A nanobody against a putative sigma-54 modulation protein

The target, a putative sigma-54 modulation protein from Wenyingzhuangia, or possibly one domain of it: MEINFEYPNVSASDRLEAYAIEKLKNLDVKYNFLINADVYFKKENTTSDKTGAICGIRIHGNGVTFFAEASKDNFENAVLEVIKELEPQLKKKKSKLASH

The starting nanobody: QVQLQESGGGLVQAGGSLRLSCAASGSTDSIIFMGWYRQAPGKEREFVAGIISASLTLYADSVKGRFTISRDNDTVYLQMNSLKPEDTAVYYCAAGEGYLVRRASYIDYWGQGTQVTVSS

Structure prediction before any mutation:
């Protein structure tokens, strides 16, 4: 799976990329039909200090797009939430493919 | 100890193609990352492309759509298409035991380098 990173309004971070790469590697091992992932990190101005760090991940594979986005108090927590939201979608697709 | 051996460098005209190979040997079980860096004269080594585990790939923006990395066991390949004079550099095979891959300081093992020269 090819990974691409975007930082629309925040500075790039090697540690944040490494964190996301590790989580996506775990998905790529479990789901062998993934082609690419587009990962973005952005910050939004909110009235809450418990949100505003946004991660979105779009994964393309087997003619289907899987997507999740989360806003959390920091980017690592946003990555974790997005991975949690993607995994049920990927697991459901894997089960359908295995029925063949 | 891990040893990296590159091959496939050379001289090519602009718009041409080259294919680099790198074979890893030794204690390769701890290797998570394999990939390529390059160094032009007077510049620092820069990330080009990498593969994590068996199939998870990353590219520098300057080579996306032109270069393709692939891996077969402990050998990685870099297919370089649509080559430009600015691609002229020494290309180094790189291997790492972690997920920090964007800077040369994160890399645990280096090859000797292979020269790629793109003439206009």
């Amino acid at each position: 799976m090819e990974i691409n990173f975007e930082y629309p309004n925040v500075s790039a971070s090697d540690r944040l990329e490494a964190y996301a790469i590790e989580k996506l590697k775990n998905l790529d091992v479990k789901y062998n039909f993934l082609i690419n992932a587009d990962v973005y990190f952005k910050k939004e101005n909110t009235t809450s200090d418990k949100t505003g760090a946004i991660c979105g991940i779009r994964i393309h594979g087997n003619g289907v797009t899987f997507f999740a986005e989360a806003s959390k108090d920091n980017f690592e927590n946003a990555v974790l939430e997005v991975i949690k939201e993607l995994e049920p979608q990927l697991k459901k697709k894997k089960s359908k493919l295995a029925s063949h | 100890q891990v040893q990296l051996q590159e091959s496939g460098g050379g001289l090519v005209q602009a718009g041409g193609s080259l294919r680099l190979s790198c074979a890893a040997s030794g204690s390769t079980d701890s290797i998570i990352f394999m990939g390529w860096y390059r160094q032009a004269p007077g510049k620092e080594r820069e990330f080009v492309a990498g593969i994590i585990s068996a199939s998870l790939t990353l590219y520098a923006d300057s080579v996306k759509g032109r270069f393709t990395i692939s891996r077969d066991n402990d050998t990685v390949y870099l297919q370089m298409n649509s080559l430009k004079p600015e691609d002229t550099a020494v290309y180094y095979c790189a291997a790492g035991e972690g997920y920090l891959v964007r800077r040369a300081s994160y890399i645990d093992y280096w090859g000797q380098g292979t020269q790629v020269t793109v003439s206009s």

The site joins the target's first strand, Met1 to Phe5, with a helical face running from Asp14 to Asp28. The nanobody's CDR2 loop pairs with the strand and reaches the helix, CDR3 lies along the helix, and framework Lys64 hydrogen-bonds to the target's Asn4. Numbering is sequential along each chain; residues cited up to 28 belong to the target, and all higher ones to the binder.

All structures and outcomes here are computed, not measured, and real binding may differ. Each round is compared with the working design, the best so far, and its replacements are kept only if they improve on it.

The first round puts aspartate in place of Ser55, leucine in place of Tyr59 and lysine in place of Tyr99. Ser55 hydrogen-bonds to the target's Met1 and Asp28, Tyr59 rests on Glu2, and Tyr99 covers Ala18, Glu22 and Lys25. With these replacements, binding is predicted to be severely compromised. No reliable complex emerges. Like charges may clash, Asp55 with Asp28 and Lys99 with Lys25.

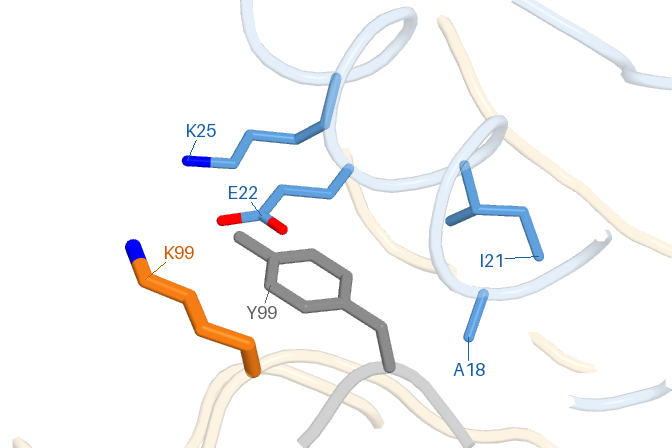
Lysine in place of Tyr99, overlaid on the earlier pose near Ala18, Ile21, Glu22 and Lys25, with the old side chain gray, the new one orange and target residues blue. Here and below, any dashes link polar atoms that lie close in one sampled model; the text follows the consensus of the predictions, so the two can differ.

Next, isoleucine replaces Ser53, which touches the target's Lys25; glutamate replaces Leu58, which lies against Phe5 and Ile21; and serine replaces Tyr106, which hydrogen-bonds to Asp14. The computed change in binding is a large decrease, with no dependable pose. A charge on the hydrophobic patch beneath position 58 is one plausible cause.

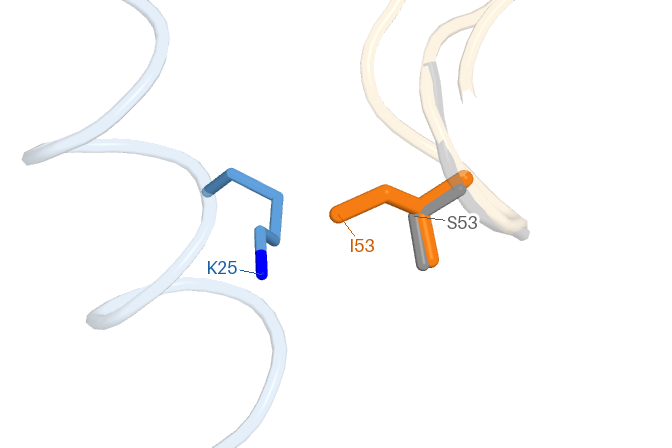
Isoleucine in place of Ser53, overlaid on the earlier pose beside the target's Lys25.

Round three puts tyrosine in place of Leu56, aspartate in place of Leu100 and arginine in place of Tyr106. Leu56 nestles among the target's Ile3, Leu24 and Lys25, while the other two meet Asp14, and Leu100 also Ala18. These changes are expected to make binding far weaker. The binder's placement becomes uncertain; Tyr56 may be too bulky, and Asp100 may repel Asp14.

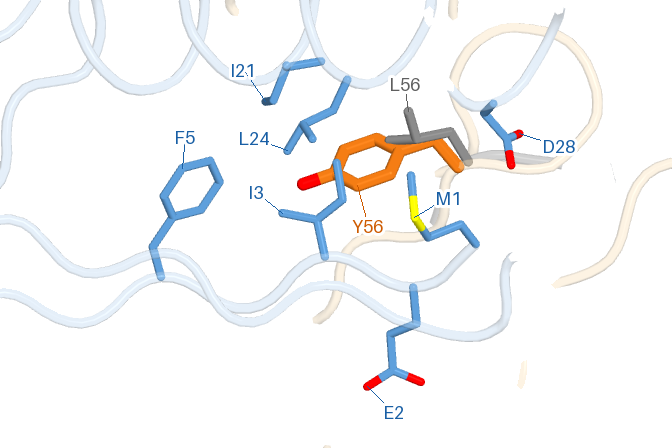
Tyrosine in place of Leu56, overlaid on the earlier pose near the target's Ile3, Ile21, Leu24 and Asp28.

Round four tries tyrosine in place of Leu58, over the target's Phe5 and Ile21, and glutamate in place of Tyr106, at Asp14. If both are made, predicted binding suffers badly. Without a trustworthy pose, crowding at 58 and repulsion between Glu106 and Asp14 remain conjectures.

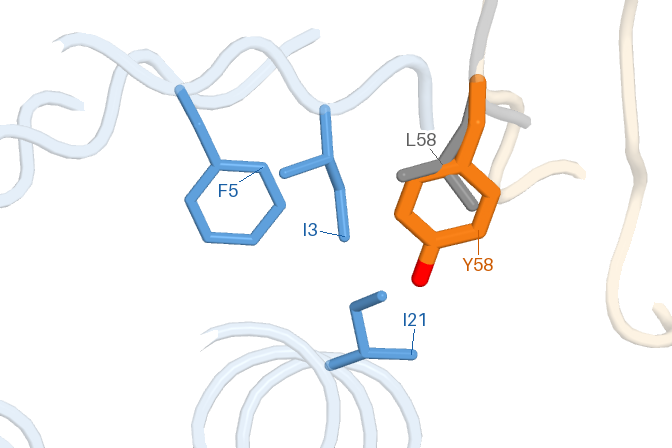
Tyrosine in place of Leu58, overlaid on the earlier pose near the target's Ile3, Phe5 and Ile21.

In round five, lysine replaces Ile52, which contacts the target's Ile21, and isoleucine replaces Leu100, which contacts Asp14 and Ala18. The prediction is a steep fall in binding, and the complex is poorly defined. Lysine brings charge to a nonpolar contact, while isoleucine branches closer to the backbone than leucine and may fit differently.

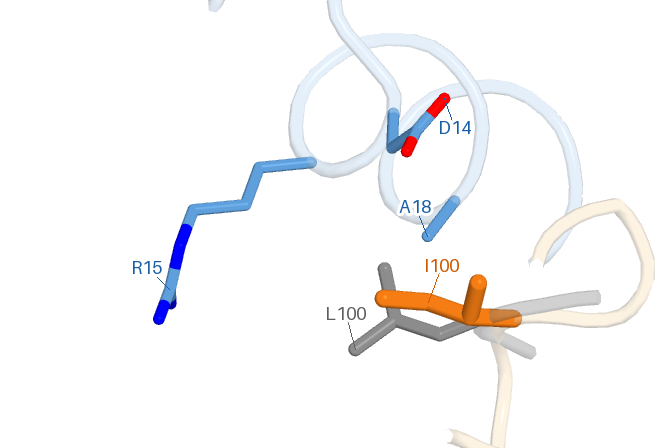
Isoleucine in place of Leu100, overlaid on the earlier pose near the target's Asp14, Arg15 and Ala18.

Round six puts phenylalanine in place of Leu58, on the target's Phe5 and Ile21, and glutamine in place of Tyr106, on Asp14. The pair should weaken binding, by prediction. Phe58 keeps Ile21 but trades Phe5 for Ile3, and Gln106 makes no lasting contact. Ile52 also loses Ile21, and Leu56 exchanges Leu24 for Met1, suggesting that CDR2 shifts to accommodate the ring.

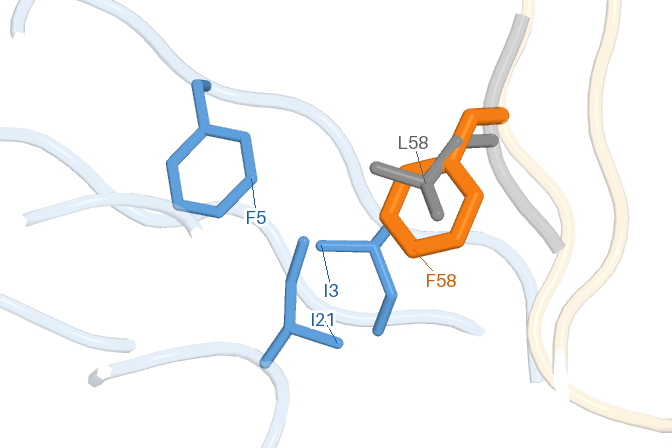
Phenylalanine in place of Leu58, with the target's Ile3, Phe5 and Ile21.

Round seven puts tryptophan in place of Ser55 and histidine in place of Thr57. Both original residues form backbone hydrogen bonds with the target's Met1, and Thr57 also with Ile3. With the two rings installed, modelled binding is heavily compromised. No clear pose results, perhaps because bulky side chains disturb the strand pairing.

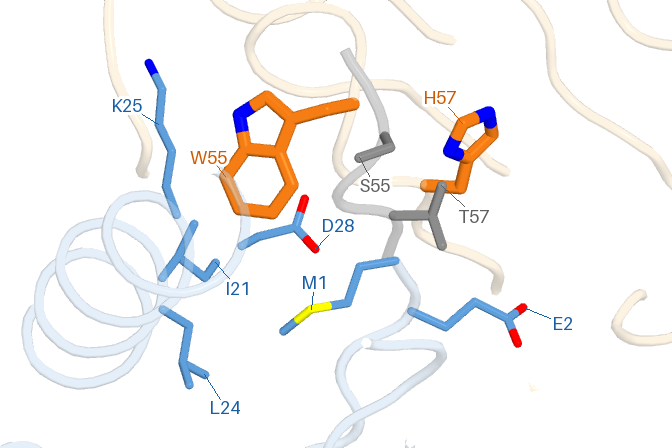
Tryptophan in place of Ser55 and histidine in place of Thr57, near the target's Met1, Glu2, Lys25 and Asp28.

In round eight, isoleucine replaces Leu58, on the target's Phe5 and Ile21, and serine replaces Gly98, which has no steady contact. The computed change in binding is an increase, and both enter the working design. Ile58 retains only Ile21 and Ser98 stays clear of the target, but Tyr99 now reaches Ile21 and Arg103 settles against Asp14. Isoleucine may suit the strand-like backbone, or serine may steady CDR3.

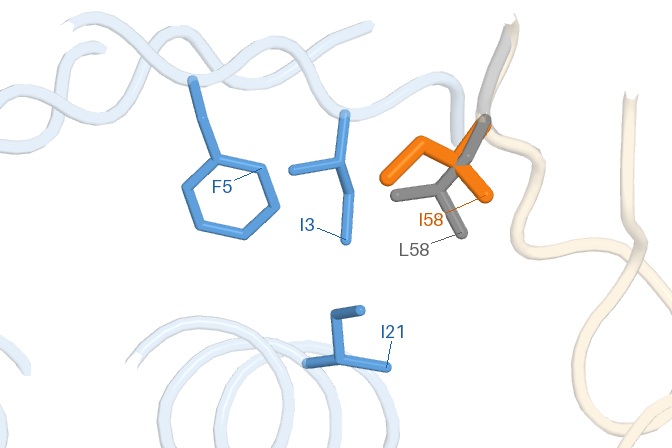
Isoleucine in place of Leu58, with the target's Ile3, Phe5 and Ile21.

Round nine puts tyrosine in place of Ser53, which grazes the target's Lys25; methionine in place of Tyr99, which spans Ala18, Ile21, Glu22 and Lys25; and histidine in place of Arg103, salt-bridged to Asp14. These are expected to leave binding much weaker. Tyr53 leans on Lys25, but Met99 keeps only Ala18 and Glu22, and His103 merely brushes Asp14. Reduced helix coverage and the lost salt bridge probably outweigh the gain.

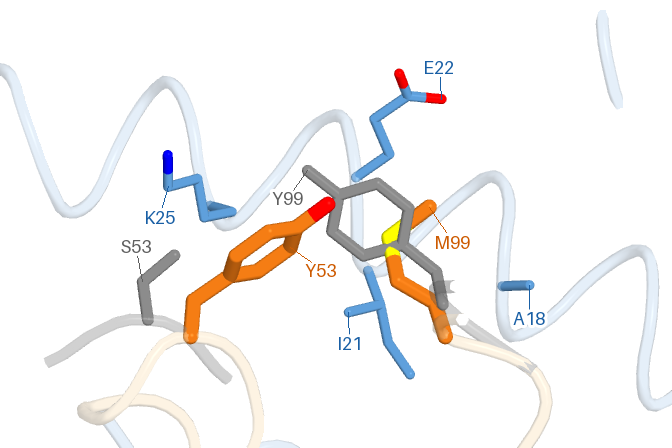
Methionine in place of Tyr99 and tyrosine in place of Ser53, with the target's Ala18, Ile21, Glu22 and Lys25.

Round ten restores leucine in place of Ile58, on the target's Ile21, and puts serine in place of the helix-spanning Tyr99. If both are made, binding is predicted to be greatly impaired. Leu58 regains Phe5, and Ser99 hydrogen-bonds to Glu22 but reaches neither Ile21 nor Lys25. Since the starting design accommodates Leu58, losing the broad ring is the likelier cause.

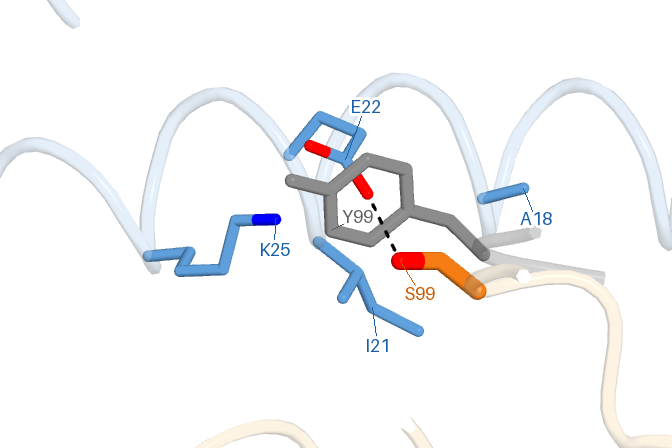
Serine in place of Tyr99, with the target's Ala18, Ile21, Glu22 and Lys25.

Round eleven pairs tyrosine in place of Leu56, among the target's Ile3, Leu24 and Lys25, with isoleucine in place of Leu100, against Asp14, Arg15 and Ala18. The calculated effect on binding is a large drop, with no settled pose. Both have appeared in unfavorable combinations before, and either could be a poor fit in shape.

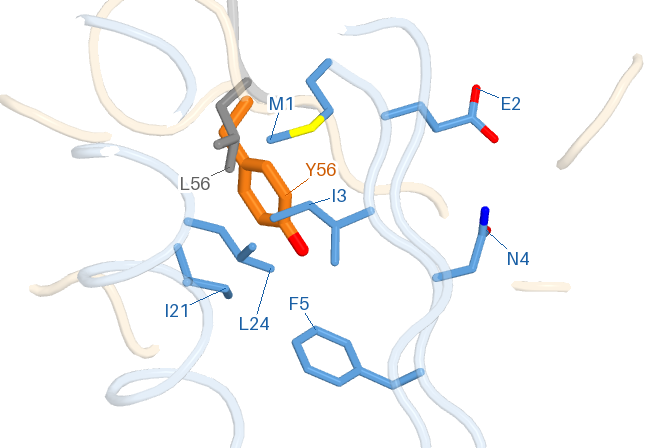
Tyrosine in place of Leu56, overlaid on the earlier pose near the target's Ile3, Phe5, Ile21 and Leu24.

In round twelve, valine replaces Leu56, at the target's Ile3, Leu24 and Lys25, and leucine replaces Val101, which only skims Ile21. Together they are expected to make binding tighter, and both are kept. Val56 holds Ile3 and Lys25 and meets Asp28 instead of Leu24. Leu101 remains peripheral, and Ile52 loosens from Ile21. The contacts do not explain the gain, though compact valine may sit more easily between strand and helix.

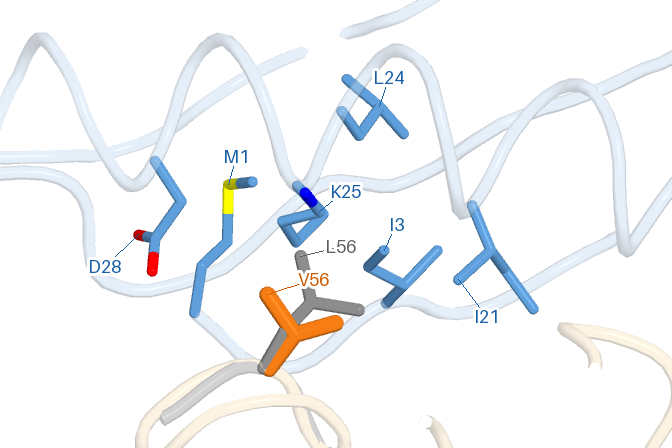
Valine in place of Leu56, with the target's Ile3, Leu24, Lys25 and Asp28.

Round thirteen puts arginine in place of Thr57, paired with the target's Met1 and Ile3; lysine in place of Tyr99, across the helix; and asparagine in place of Arg103, salt-bridged to Asp14. With all three, modelled binding deteriorates sharply. The pose is unreliable, perhaps because all three parts of the interface are disturbed at once.

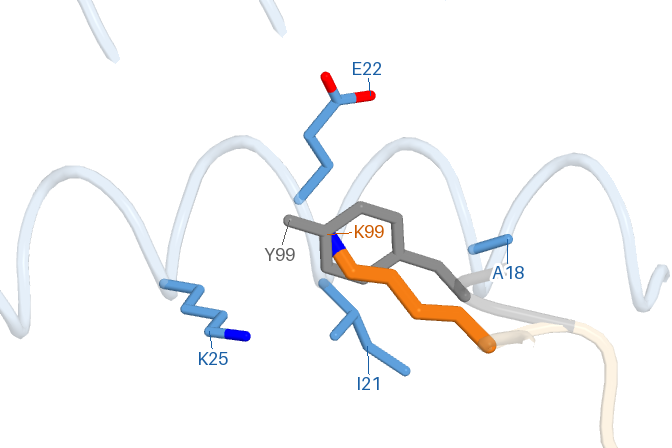
Lysine in place of Tyr99, near the target's Ala18, Ile21, Glu22 and Lys25.

Round fourteen puts glycine in place of Ser53, faintly touching the target's Lys25; phenylalanine in place of Tyr106, hydrogen-bonded to Asp14; and asparagine in place of Asp108, which has no steady contact. The predicted change in binding is an increase, and all three join the working design. Phe106 still lies against Asp14 without the hydrogen bond, Gly53 and Asn108 make no lasting contact, and Tyr99 releases Lys25. These contacts do not account for the improvement; loop shape or reduced negative charge might.

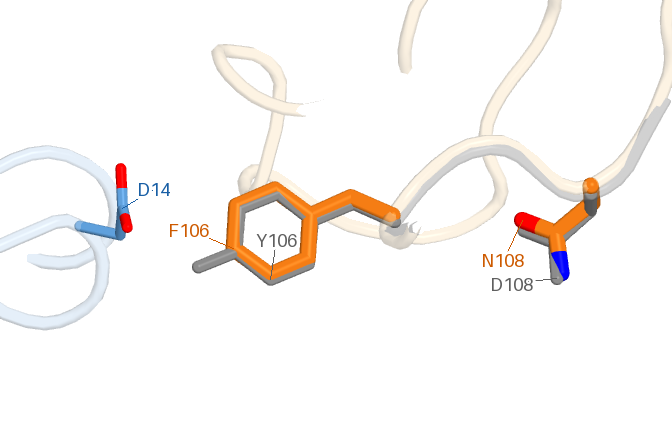
Phenylalanine in place of Tyr106 and asparagine in place of Asp108, with the target's Asp14.

In round fifteen, glutamine replaces Ile52, lightly touching the target's Ile21 and Lys25; isoleucine replaces Leu100, on Asp14 and Ala18; and serine replaces Phe106, on Asp14. The set is expected to weaken binding greatly, and no credible complex forms. Ile100 again accompanies a loss, though removing the ring at 106 could matter as much.

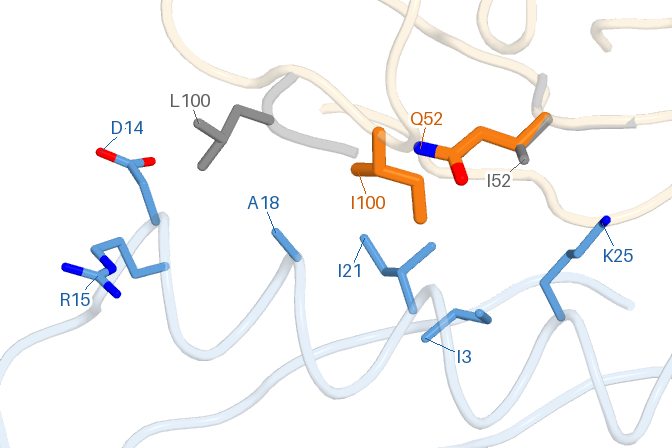
Isoleucine in place of Leu100 and glutamine in place of Ile52, overlaid on the earlier pose near the target's Asp14, Ala18, Ile21 and Lys25.

Round sixteen puts valine in place of Phe33, which has no steady target contact, along with lysine in place of Arg103 and tyrosine in place of Phe106, both at the target's Asp14. If these are made, predicted binding is about the same, and the working design stands. Lys103 preserves the salt bridge, Tyr106 restores the hydrogen bond, and Val33 stays out of contact. Positive charge and a ring appear to matter more here than exact identity.

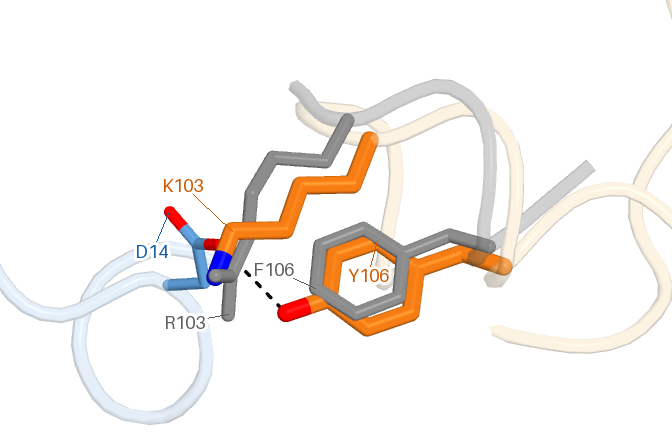
Tyrosine in place of Phe106 and lysine in place of Arg103, with the target's Asp14.

In round seventeen, lysine replaces Ser55, bonded to the target's Met1 and Asp28; serine replaces Tyr59, on Glu2; and histidine replaces Leu100, on Asp14 and Ala18. The computed result is a large decrease in binding. Lys55 gains a salt bridge to Asp28 and His100 a hydrogen bond to Asp14, but Ser59 scarcely reaches Glu2 and Arg103 loses its salt bridge. His100 may be competing with Arg103 for Asp14.

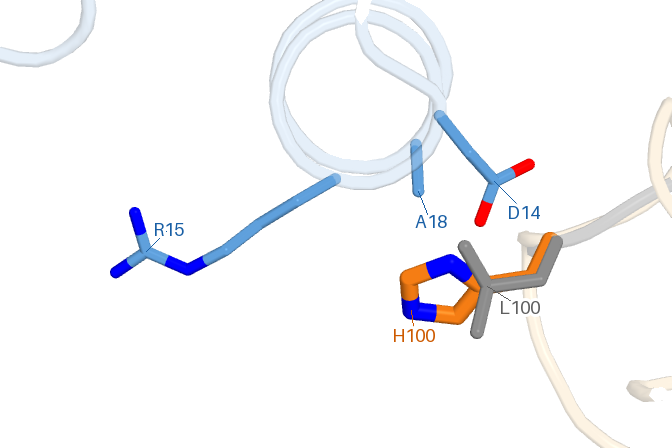
Histidine in place of Leu100, with the target's Asp14, Arg15 and Ala18.

Round eighteen puts arginine in place of Tyr59, on the target's Glu2, and histidine in place of Arg102, salt-bridged to Glu17. The two are expected to make binding weaker. Arg59 forms a salt bridge with Glu2, while His102 offers Glu17 only a hydrogen bond. The new ion pair apparently fails to repay the loss of the old one and of the tyrosine ring.

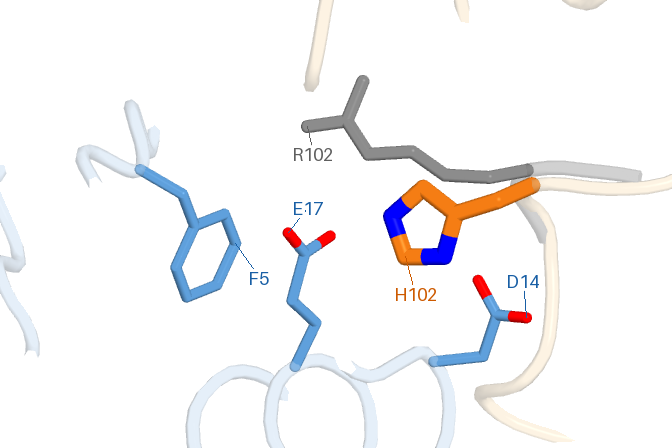
Histidine in place of Arg102, with the target's Phe5, Asp14 and Glu17.

The best design overall is that of round fourteen, carrying Gly53, Val56, Ile58, Ser98, Leu101, Phe106 and Asn108. Its interface is modelled with confidence, and it is predicted to bind far better than the starting nanobody.

Its sequence: QVQLQESGGGLVQAGGSLRLSCAASGSTDSIIFMGWYRQAPGKEREFVAGIIGASVTIYADSVKGRFTISRDNDTVYLQMNSLKPEDTAVYYCAAGESYLLRRASFINYWGQGTQVTVSS

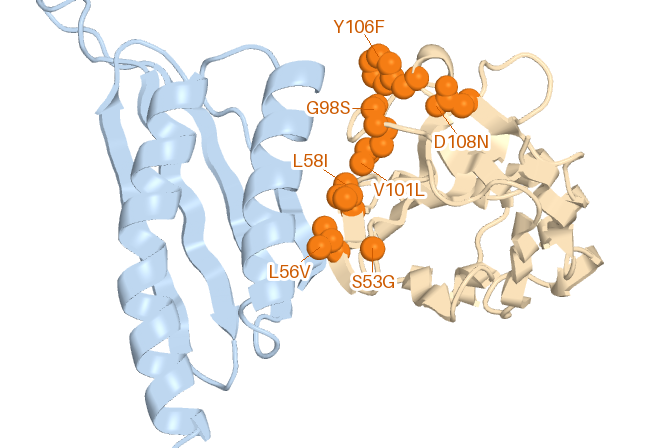
The final complex, with the target pale blue, the binder pale orange and side chains that differ from the start as orange spheres.

Because the replacements come in groups, individual preferences are inferences. Along the target's strand, the predictions favor backbone pairing through the binder's modestly sized Ser55 and Thr57, with Tyr59 against Glu2 and Lys64 bonded to Asn4. Between strand and helix they favor compact aliphatic side chains, Val56 at Ile3 and Ile58 at Ile21, with a small residue at 53. On the helix they favor Tyr99 across Ala18, Ile21 and Glu22, Leu100 against Asp14 and Ala18, and Arg102 facing Glu17. The target's Asp14 appears best served by arginine or lysine at 103 and an aromatic ring at 106.

The predictions disfavor bulky rings at 55 through 58, charge at the nonpolar contacts of 52 and 58, and acids beside the target's Asp14 or Asp28. They also argue against giving up Tyr99, Leu100 or either helix salt bridge, even in exchange for a new polar contact.